# Editing a minibinder against a DUF2199 protein

A phenylalanine juts from a helix of the target, a DUF2199 domain-containing protein from Intrasporangiaceae, in a hydrophobic patch bordered by acidic residues. A 73-residue minibinder covers this patch with its first and third helices. All structures are computed, and every verdict on binding comes from a prediction rather than a measurement.

Target sequence: MGSGSPHAWDLASAAQRDAGELTDDVCFLPDADPDRGTSYFLRGEVALPVLDAGDVTSFSWSVWVLLSGESLELLFEHWDDPDRADRVPPVFGLLASELPYEPSTLDLRAVVHTREPGLVPRIEVERTEGEPHPLAREQAEGITWHRVAELNAAVYGELH

Starting binder: RPERNFTPEEVDQMNRLLEMLLAFLLFLLRQKGAPQEAFDYVRRIADRGMSNPNDYPEAAGELKRIMRELIHQ

In silico complex, binder last:
Amino acid sequence: MGSGSPHAWDLASAAQRDAGELTDDVCFLPDADPDRGTSYFLRGEVALPVLDAGDVTSFSWSVWVLLSGESLELLFEHWDDPDRADRVPPVFGLLASELPYEPSTLDLRAVVHTREPGLVPRIEVERTEGEPHPLAREQAEGITWHRVAELNAAVYGELH
Amino acid sequence: RPERNFTPEEVDQMNRLLEMLLAFLLFLLRQKGAPQEAFDYVRRIADRGMSNPNDYPEAAGELKRIMRELIHQ
Repeated sequence: MGSGSPHAWDLASAAQRDAGELTDDVCFLPDADPDRGTSYFLRGEVALPVLDAGDVTSFSWSVWVLLSGESLELLFEHWDDPDRADRVPPVFGLLASELPYEPSTLDLRAVVHTREPGLVPRIEVERTEGEPHPLAREQAEGITWHRVAELNAAVYGELH
Repeated sequence: RPERNFTPEEVDQMNRLLEMLLAFLLFLLRQKGAPQEAFDYVRRIADRGMSNPNDYPEAAGELKRIMRELIHQ
């Protein structure tokens, strides 16, 4: 479940998108203000464990994460390394996808974990002290089948 | 020397990296105002790696070398 582009790409002007690049896996978006530079995005997965599992062991969000150019370089450097999961340290990012949660999921602090070749990065939403964001809580604690049904309904927009 | 047979899945993964590296390098070259020869070069390297999986290690290695140079220069 998820969007094919970062939220910022969808809001960008035609000129920004023309100067940028969007693929299935990465996105580069120059800011309209030249003083602000470029945003770099990578597609990944937020997996929510399903606790009352029958056939399904997790529910996954396909998401975009904002990274530095240097972090993206590190990930590309090791992308085809068969031992990358052991060699590439986690990198920091900001969630760049709006998921059906309150409050907004945009700019949530996240950690990008490189997984074995063939798998997109696993995105861990950091938990803040105090009351964590519901997405972070669900990722850490898991969800029920009832919650999976609620999330599917929210994606279909039966209730915005 | 030794030629490998690659599965379709392996070829897909190799081509995905080459495509991501190419997109990143073309974008960085554009931001730096690089001459057309630089764009043509990275395209040729990516195309060579995608055309023959046995050329992938050299193609990926060269694109990664250019990436390091552009990011750190």

Each round edits the baseline, meaning the best binder so far.

## Round 1: phenylalanine in place of Leu17

Predicted affinity rises sharply. On the binder's first helix, leucine touches target Trp79 and Asp80; phenylalanine keeps both and also reaches Phe76, although binder Leu21 loses that contact. The larger ring probably fills this aromatic corner better. Phe17 joins the baseline.

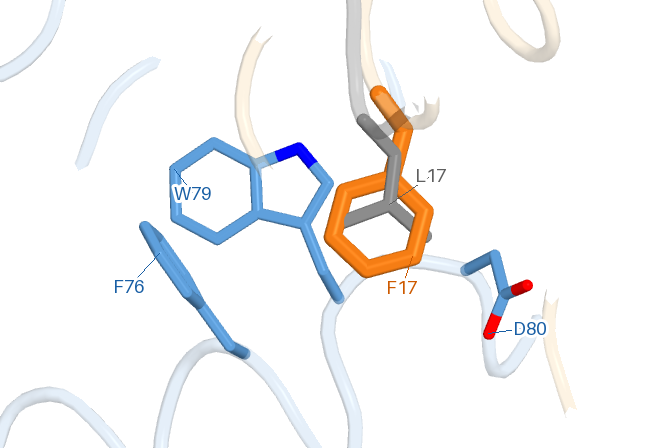
Phenylalanine (orange) in place of Leu17 (gray), beside target Phe76, Trp79 and Asp80 (blue). These views use one predicted model apiece and draw its polar contacts as dashes; the text counts only contacts that most of the models share.

## Round 2: methionine in place of Ile71

This edit is predicted to improve binding. Isoleucine, on the third helix, rests against target Glu73. Methionine adds Gly69, plausibly because its flexible chain reaches farther. Binder Arg68 loses its packing against target Glu77 but retains the salt bridge. Met71 is kept.

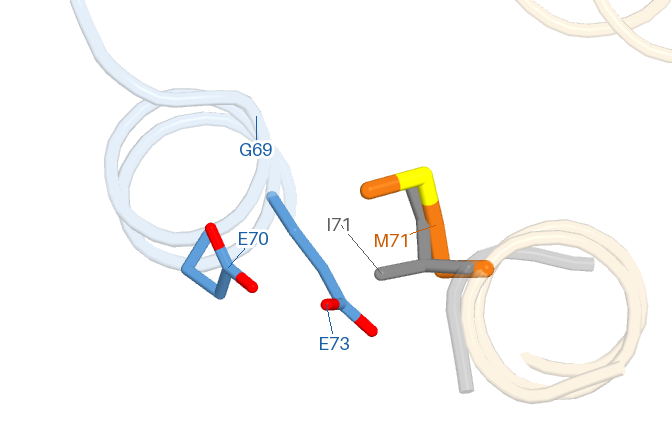
Methionine in place of Ile71, with target Gly69, Glu70 and Glu73.

## Round 3: lysine in place of Met67

The variant is a much poorer predicted binder. Methionine lies against target Glu73, Phe76 and Glu77. Lysine gains a salt bridge to Glu73 but leaves Glu77, as does binder Lys64. The ion pair apparently cannot repay the cost of placing a charge at the hydrophobic patch. Met67 stays.

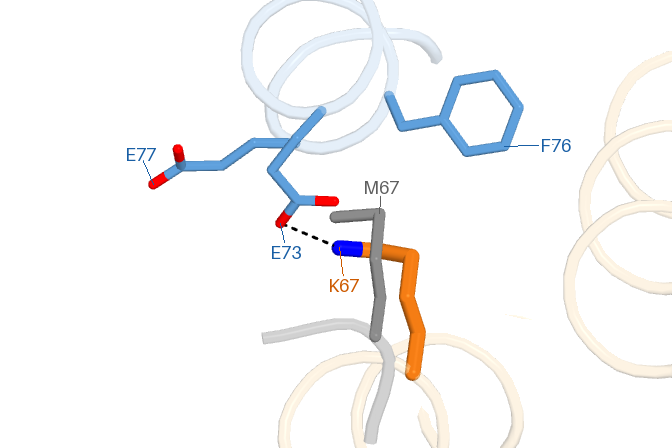
Lysine in place of Met67, with target Glu73, Phe76 and Glu77.

## Round 4: leucine in place of Phe24

The edit is predicted to be neutral. Phenylalanine sits among target Phe28, Tyr40, Leu72 and Phe76. Leucine holds all but Tyr40, which binder Met71 now touches, so a ring seems dispensable here. The baseline is unchanged.

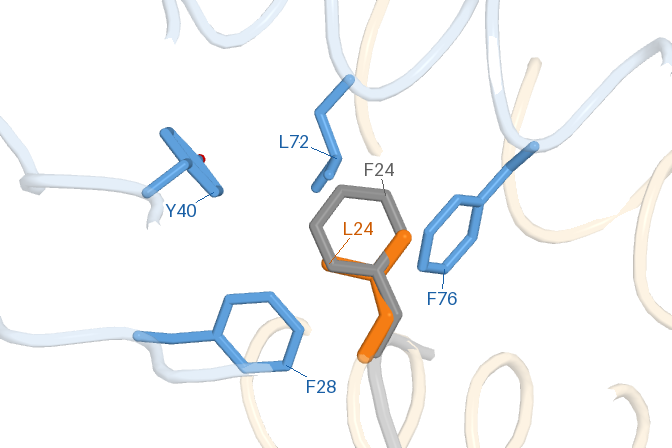
Leucine in place of Phe24, amid target Phe28, Tyr40, Leu72 and Phe76.

## Round 5: isoleucine in place of Phe24, methionine in place of Gln31, asparagine in place of Arg68

Predicted affinity falls steeply. Ile24 gains target Val26 but loses Tyr40 and Leu72. Met31 settles against target Pro30, which glutamine only grazes, and Asn68 reduces the salt bridge with target Glu77 to a hydrogen bond. Altered packing and lost charge pairing could both contribute. No edit is kept.

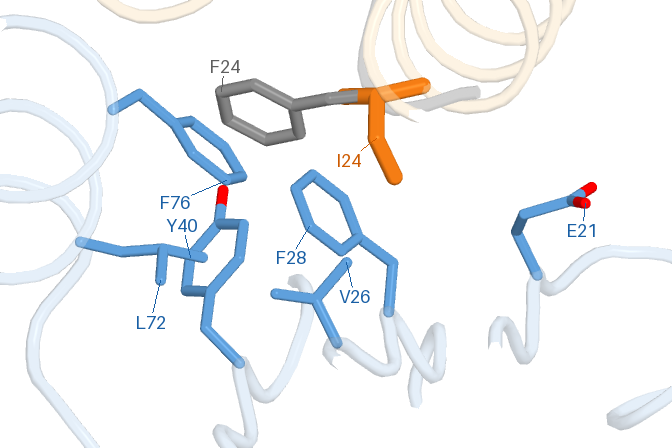
Isoleucine in place of Phe24, near target Val26, Phe28, Tyr40, Leu72 and Phe76.

## Round 6: leucine in place of Phe24, valine in place of Phe27, aspartate in place of Asn52

Together these edits are predicted to boost binding. Leu24 now retains all four of phenylalanine's partners. Val27 trades target Thr38 for Glu21 while keeping Gly20, Phe28 and Pro30, and binder Met20, Leu21 and Ala23 gain contacts. Smaller side chains may let the helix sit closer. Leu24 alone is neutral and loop position 52 makes no lasting contact, which points to Val27 without isolating it. All three enter the baseline.

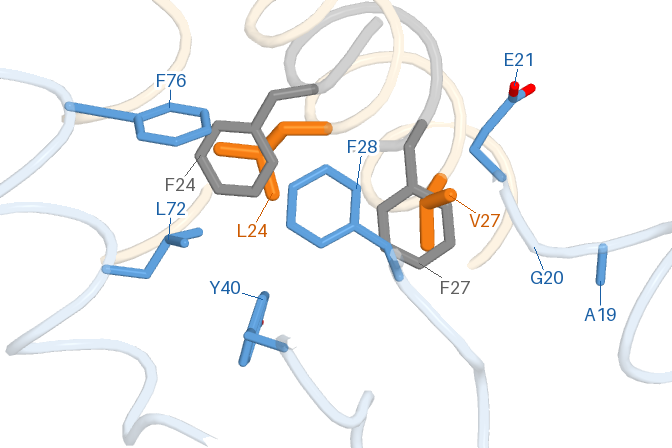
Valine in place of Phe27 and leucine in place of Phe24, with target Gly20, Glu21, Phe28, Tyr40, Leu72 and Phe76.

## Round 7: glutamate in place of Arg30, alanine in place of Arg68, glycine in place of Met71

The combination is predicted to be strongly deleterious. Arg30 hydrogen-bonds to the target backbone at Ala19 and Gly20 and pairs with Glu21; glutamate does neither. Ala68 forfeits the bridge to target Glu77, and Gly71 gives up methionine's packing. Less positive charge probably suits this acidic surface poorly, though the effects cannot be separated. The baseline stands.

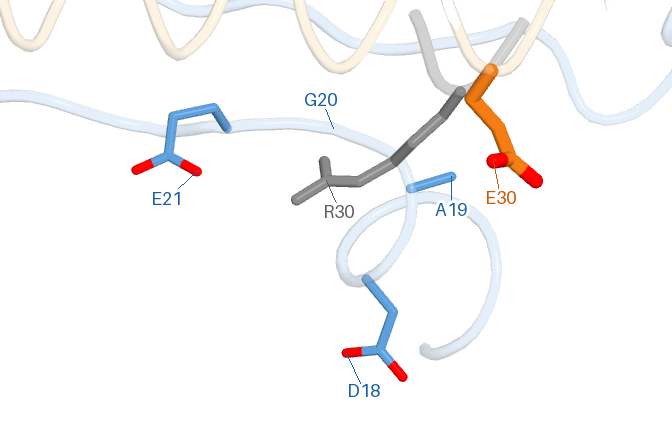
Glutamate in place of Arg30, by target Asp18, Ala19, Gly20 and Glu21.

## Round 8: alanine in place of Pro57

Predicted affinity holds steady. Neither residue at this third-helix position makes lasting contact with the target, which likely explains the result. Pro57 remains.

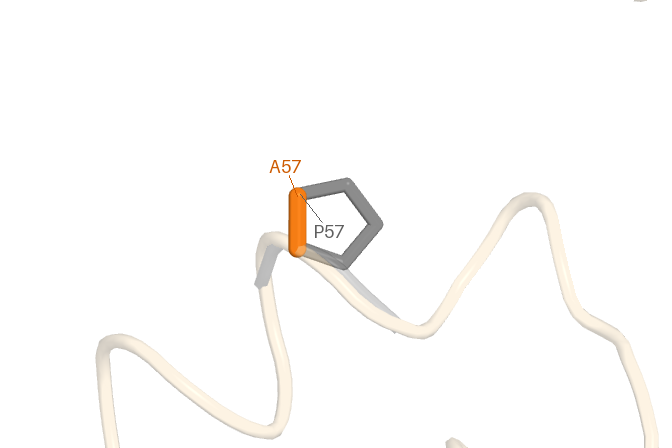
Alanine in place of Pro57, with no target residue near enough to draw.

## Round 9: proline in place of Phe17, asparagine in place of both Tyr56 and His72

These edits are predicted to impair binding severely. Pro17 retains only target Trp79 and may also distort its helix. Asn56 loses tyrosine's hydrogen bond to target Asp80, and Asn72 loses histidine's to target Glu73, presumably for lack of reach. Any of these losses could matter, and the set is dropped.

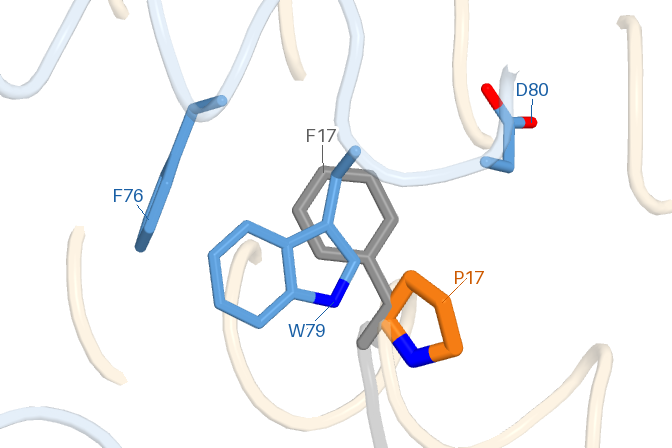
Proline in place of Phe17, with target Phe76, Trp79 and Asp80.

## Round 10: glutamate in place of Pro2, proline in place of Gln13, valine in place of Ala46

The variant is a comparable predicted binder. Binder positions 2 and 46 lie outside the interface before and after, and Pro13 gives up only a glancing touch on target Pro117 and Gly118. Nothing carries forward.

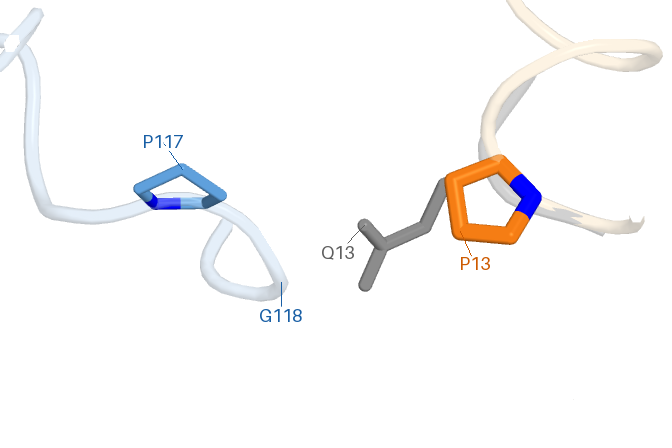
Proline in place of Gln13, near target Pro117 and Gly118.

## Round 11: serine in place of Ala60

Little changes in predicted affinity. Alanine skims target Asp80, whereas serine hydrogen-bonds to it. The bond may add little because binder Tyr56 and Lys64 already engage that aspartate. Ala60 stays.

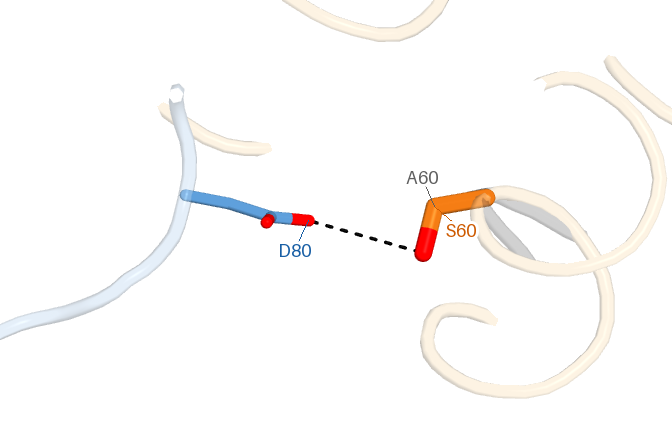
Serine in place of Ala60, beside target Asp80.

## Round 12: leucine in place of Phe17, alanine in place of Leu24, arginine in place of Met67

This set is predicted to diminish binding greatly. The variant cannot be placed reliably on the target, so there are no new contacts to interpret. All three replaced residues touch target Phe76, suggesting that shrinking two and charging the third undermines the hydrophobic core. The edits are discarded.

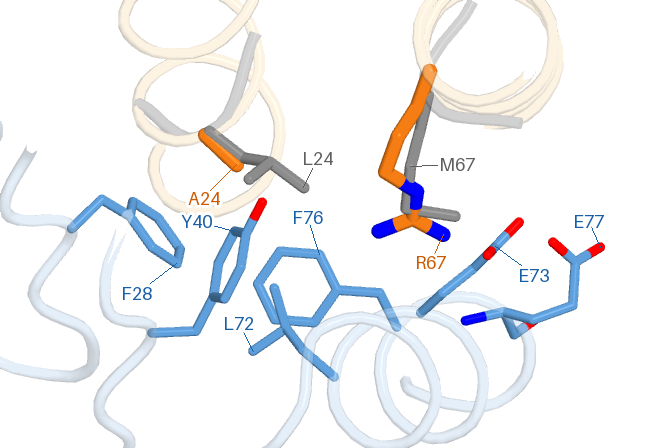
Alanine in place of Leu24 and arginine in place of Met67, overlaid on the baseline's pose beside target Phe28, Tyr40, Leu72, Glu73, Phe76 and Glu77.

## Round 13: lysine in place of Arg16

The swap is predicted to be neutral. Lysine preserves the salt bridge to target Asp25 and avoids arginine's close approach to target Arg43, while binder Leu21 slips off target Phe76. Either positive residue seems adequate, and Arg16 remains.

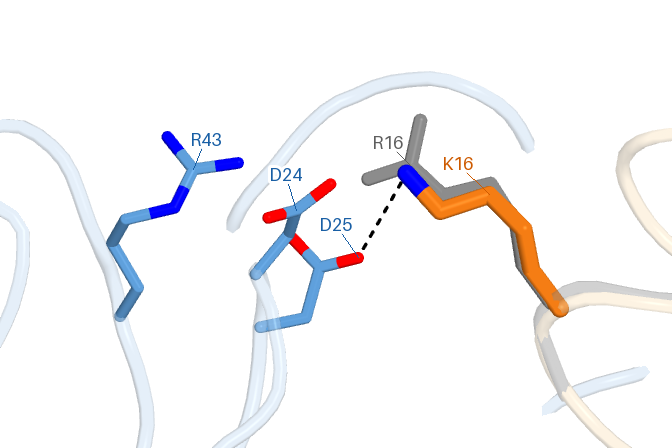
Lysine in place of Arg16, with target Asp24, Asp25 and Arg43.

## Round 14: isoleucine in place of Leu24

Predicted affinity falls sharply. As in round 5, isoleucine exchanges target Tyr40 and Leu72 for Val26, and binder Phe17 loses target Phe76. Leucine and isoleucine are the same size, so shape is the likely cause: branching next to the backbone may steer the side chain away from the pocket's far side. This edit alone could account for round 5. Leu24 stays.

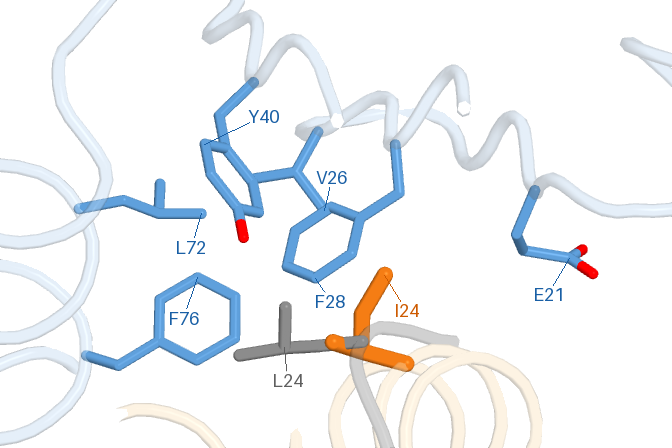
Isoleucine in place of Leu24, among target Val26, Phe28, Tyr40, Leu72 and Phe76.

## Round 15: proline in place of Gln13

Predicted binding is essentially unchanged, echoing round 10. The faint contact with target Pro117 and Gly118 disappears and binder Gln31 picks up target Gly37. This edge of the interface appears permissive. The baseline keeps Gln13.

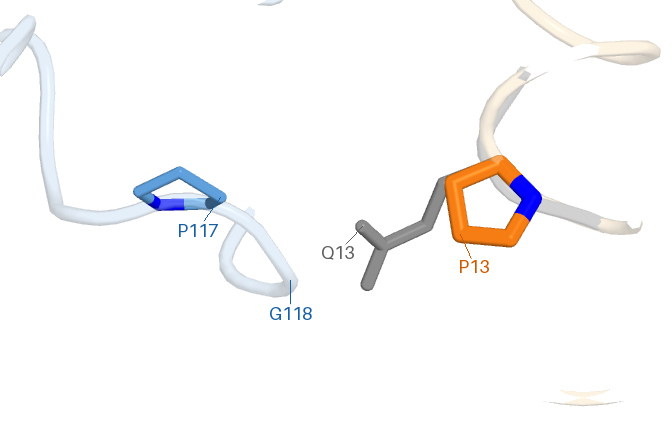
Proline in place of Gln13, opposite target Pro117 and Gly118.

## Round 16: histidine in place of both Val27 and Met71, valine in place of Met67

The result is a far poorer predicted binder. His27 hydrogen-bonds to target Thr38 but leaves Gly20 and Glu21, while His71 bonds to target Glu73 but leaves Tyr40 and Gly69. Val67 loses methionine's hold on target Glu73 and Phe76. The new bonds seem unable to offset the lost packing, though no single edit can be blamed. None is kept.

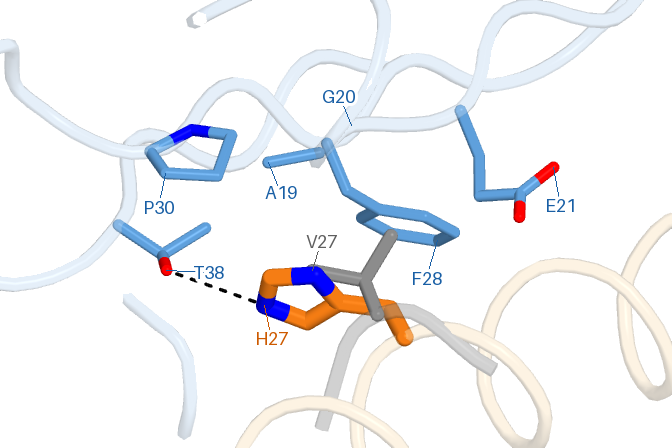
Histidine in place of Val27, with target Gly20, Glu21, Phe28, Pro30 and Thr38.

## The final design and what the target favors

The best design is the round 6 variant, a far better predicted binder than the start. It carries Phe17, Leu24, Val27, Asp52 and Met71.

Final binder: RPERNFTPEEVDQMNRFLEMLLALLLVLLRQKGAPQEAFDYVRRIADRGMSDPNDYPEAAGELKRIMRELMHQ

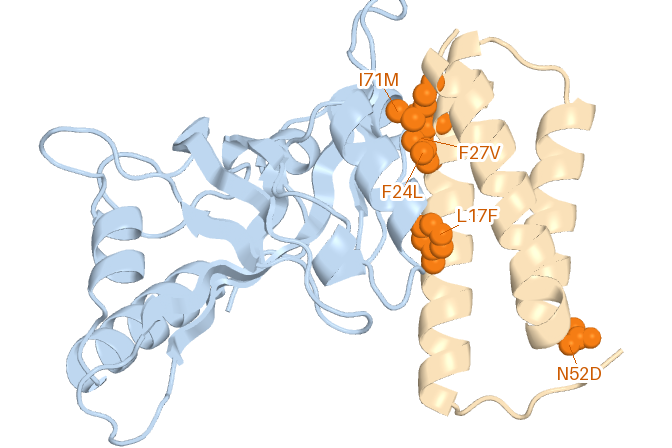
The final complex, with the target pale blue, the binder pale orange and side chains that differ from the start as orange spheres.

The predictions favor a hydrophobic core around target Phe76, supplied by binder positions 17, 20, 21, 24 and 67. Position 17 does best with an aromatic ring, and position 24 accepts leucine or phenylalanine. Long, flexible methionines suit 67 and 71, while compact valine suits 27, at least alongside Leu24 and Asp52.

Around that core, the favored design meets the target's acidic rim with positive residues at binder positions 16, 30, 64 and 68 and hydrogen-bond donors at 56 and 72, although their importance is inferred from contacts and combined edits. The predictions argue against isoleucine at 24, a positive charge at 67, and giving up hydrophobic packing to gain a polar contact.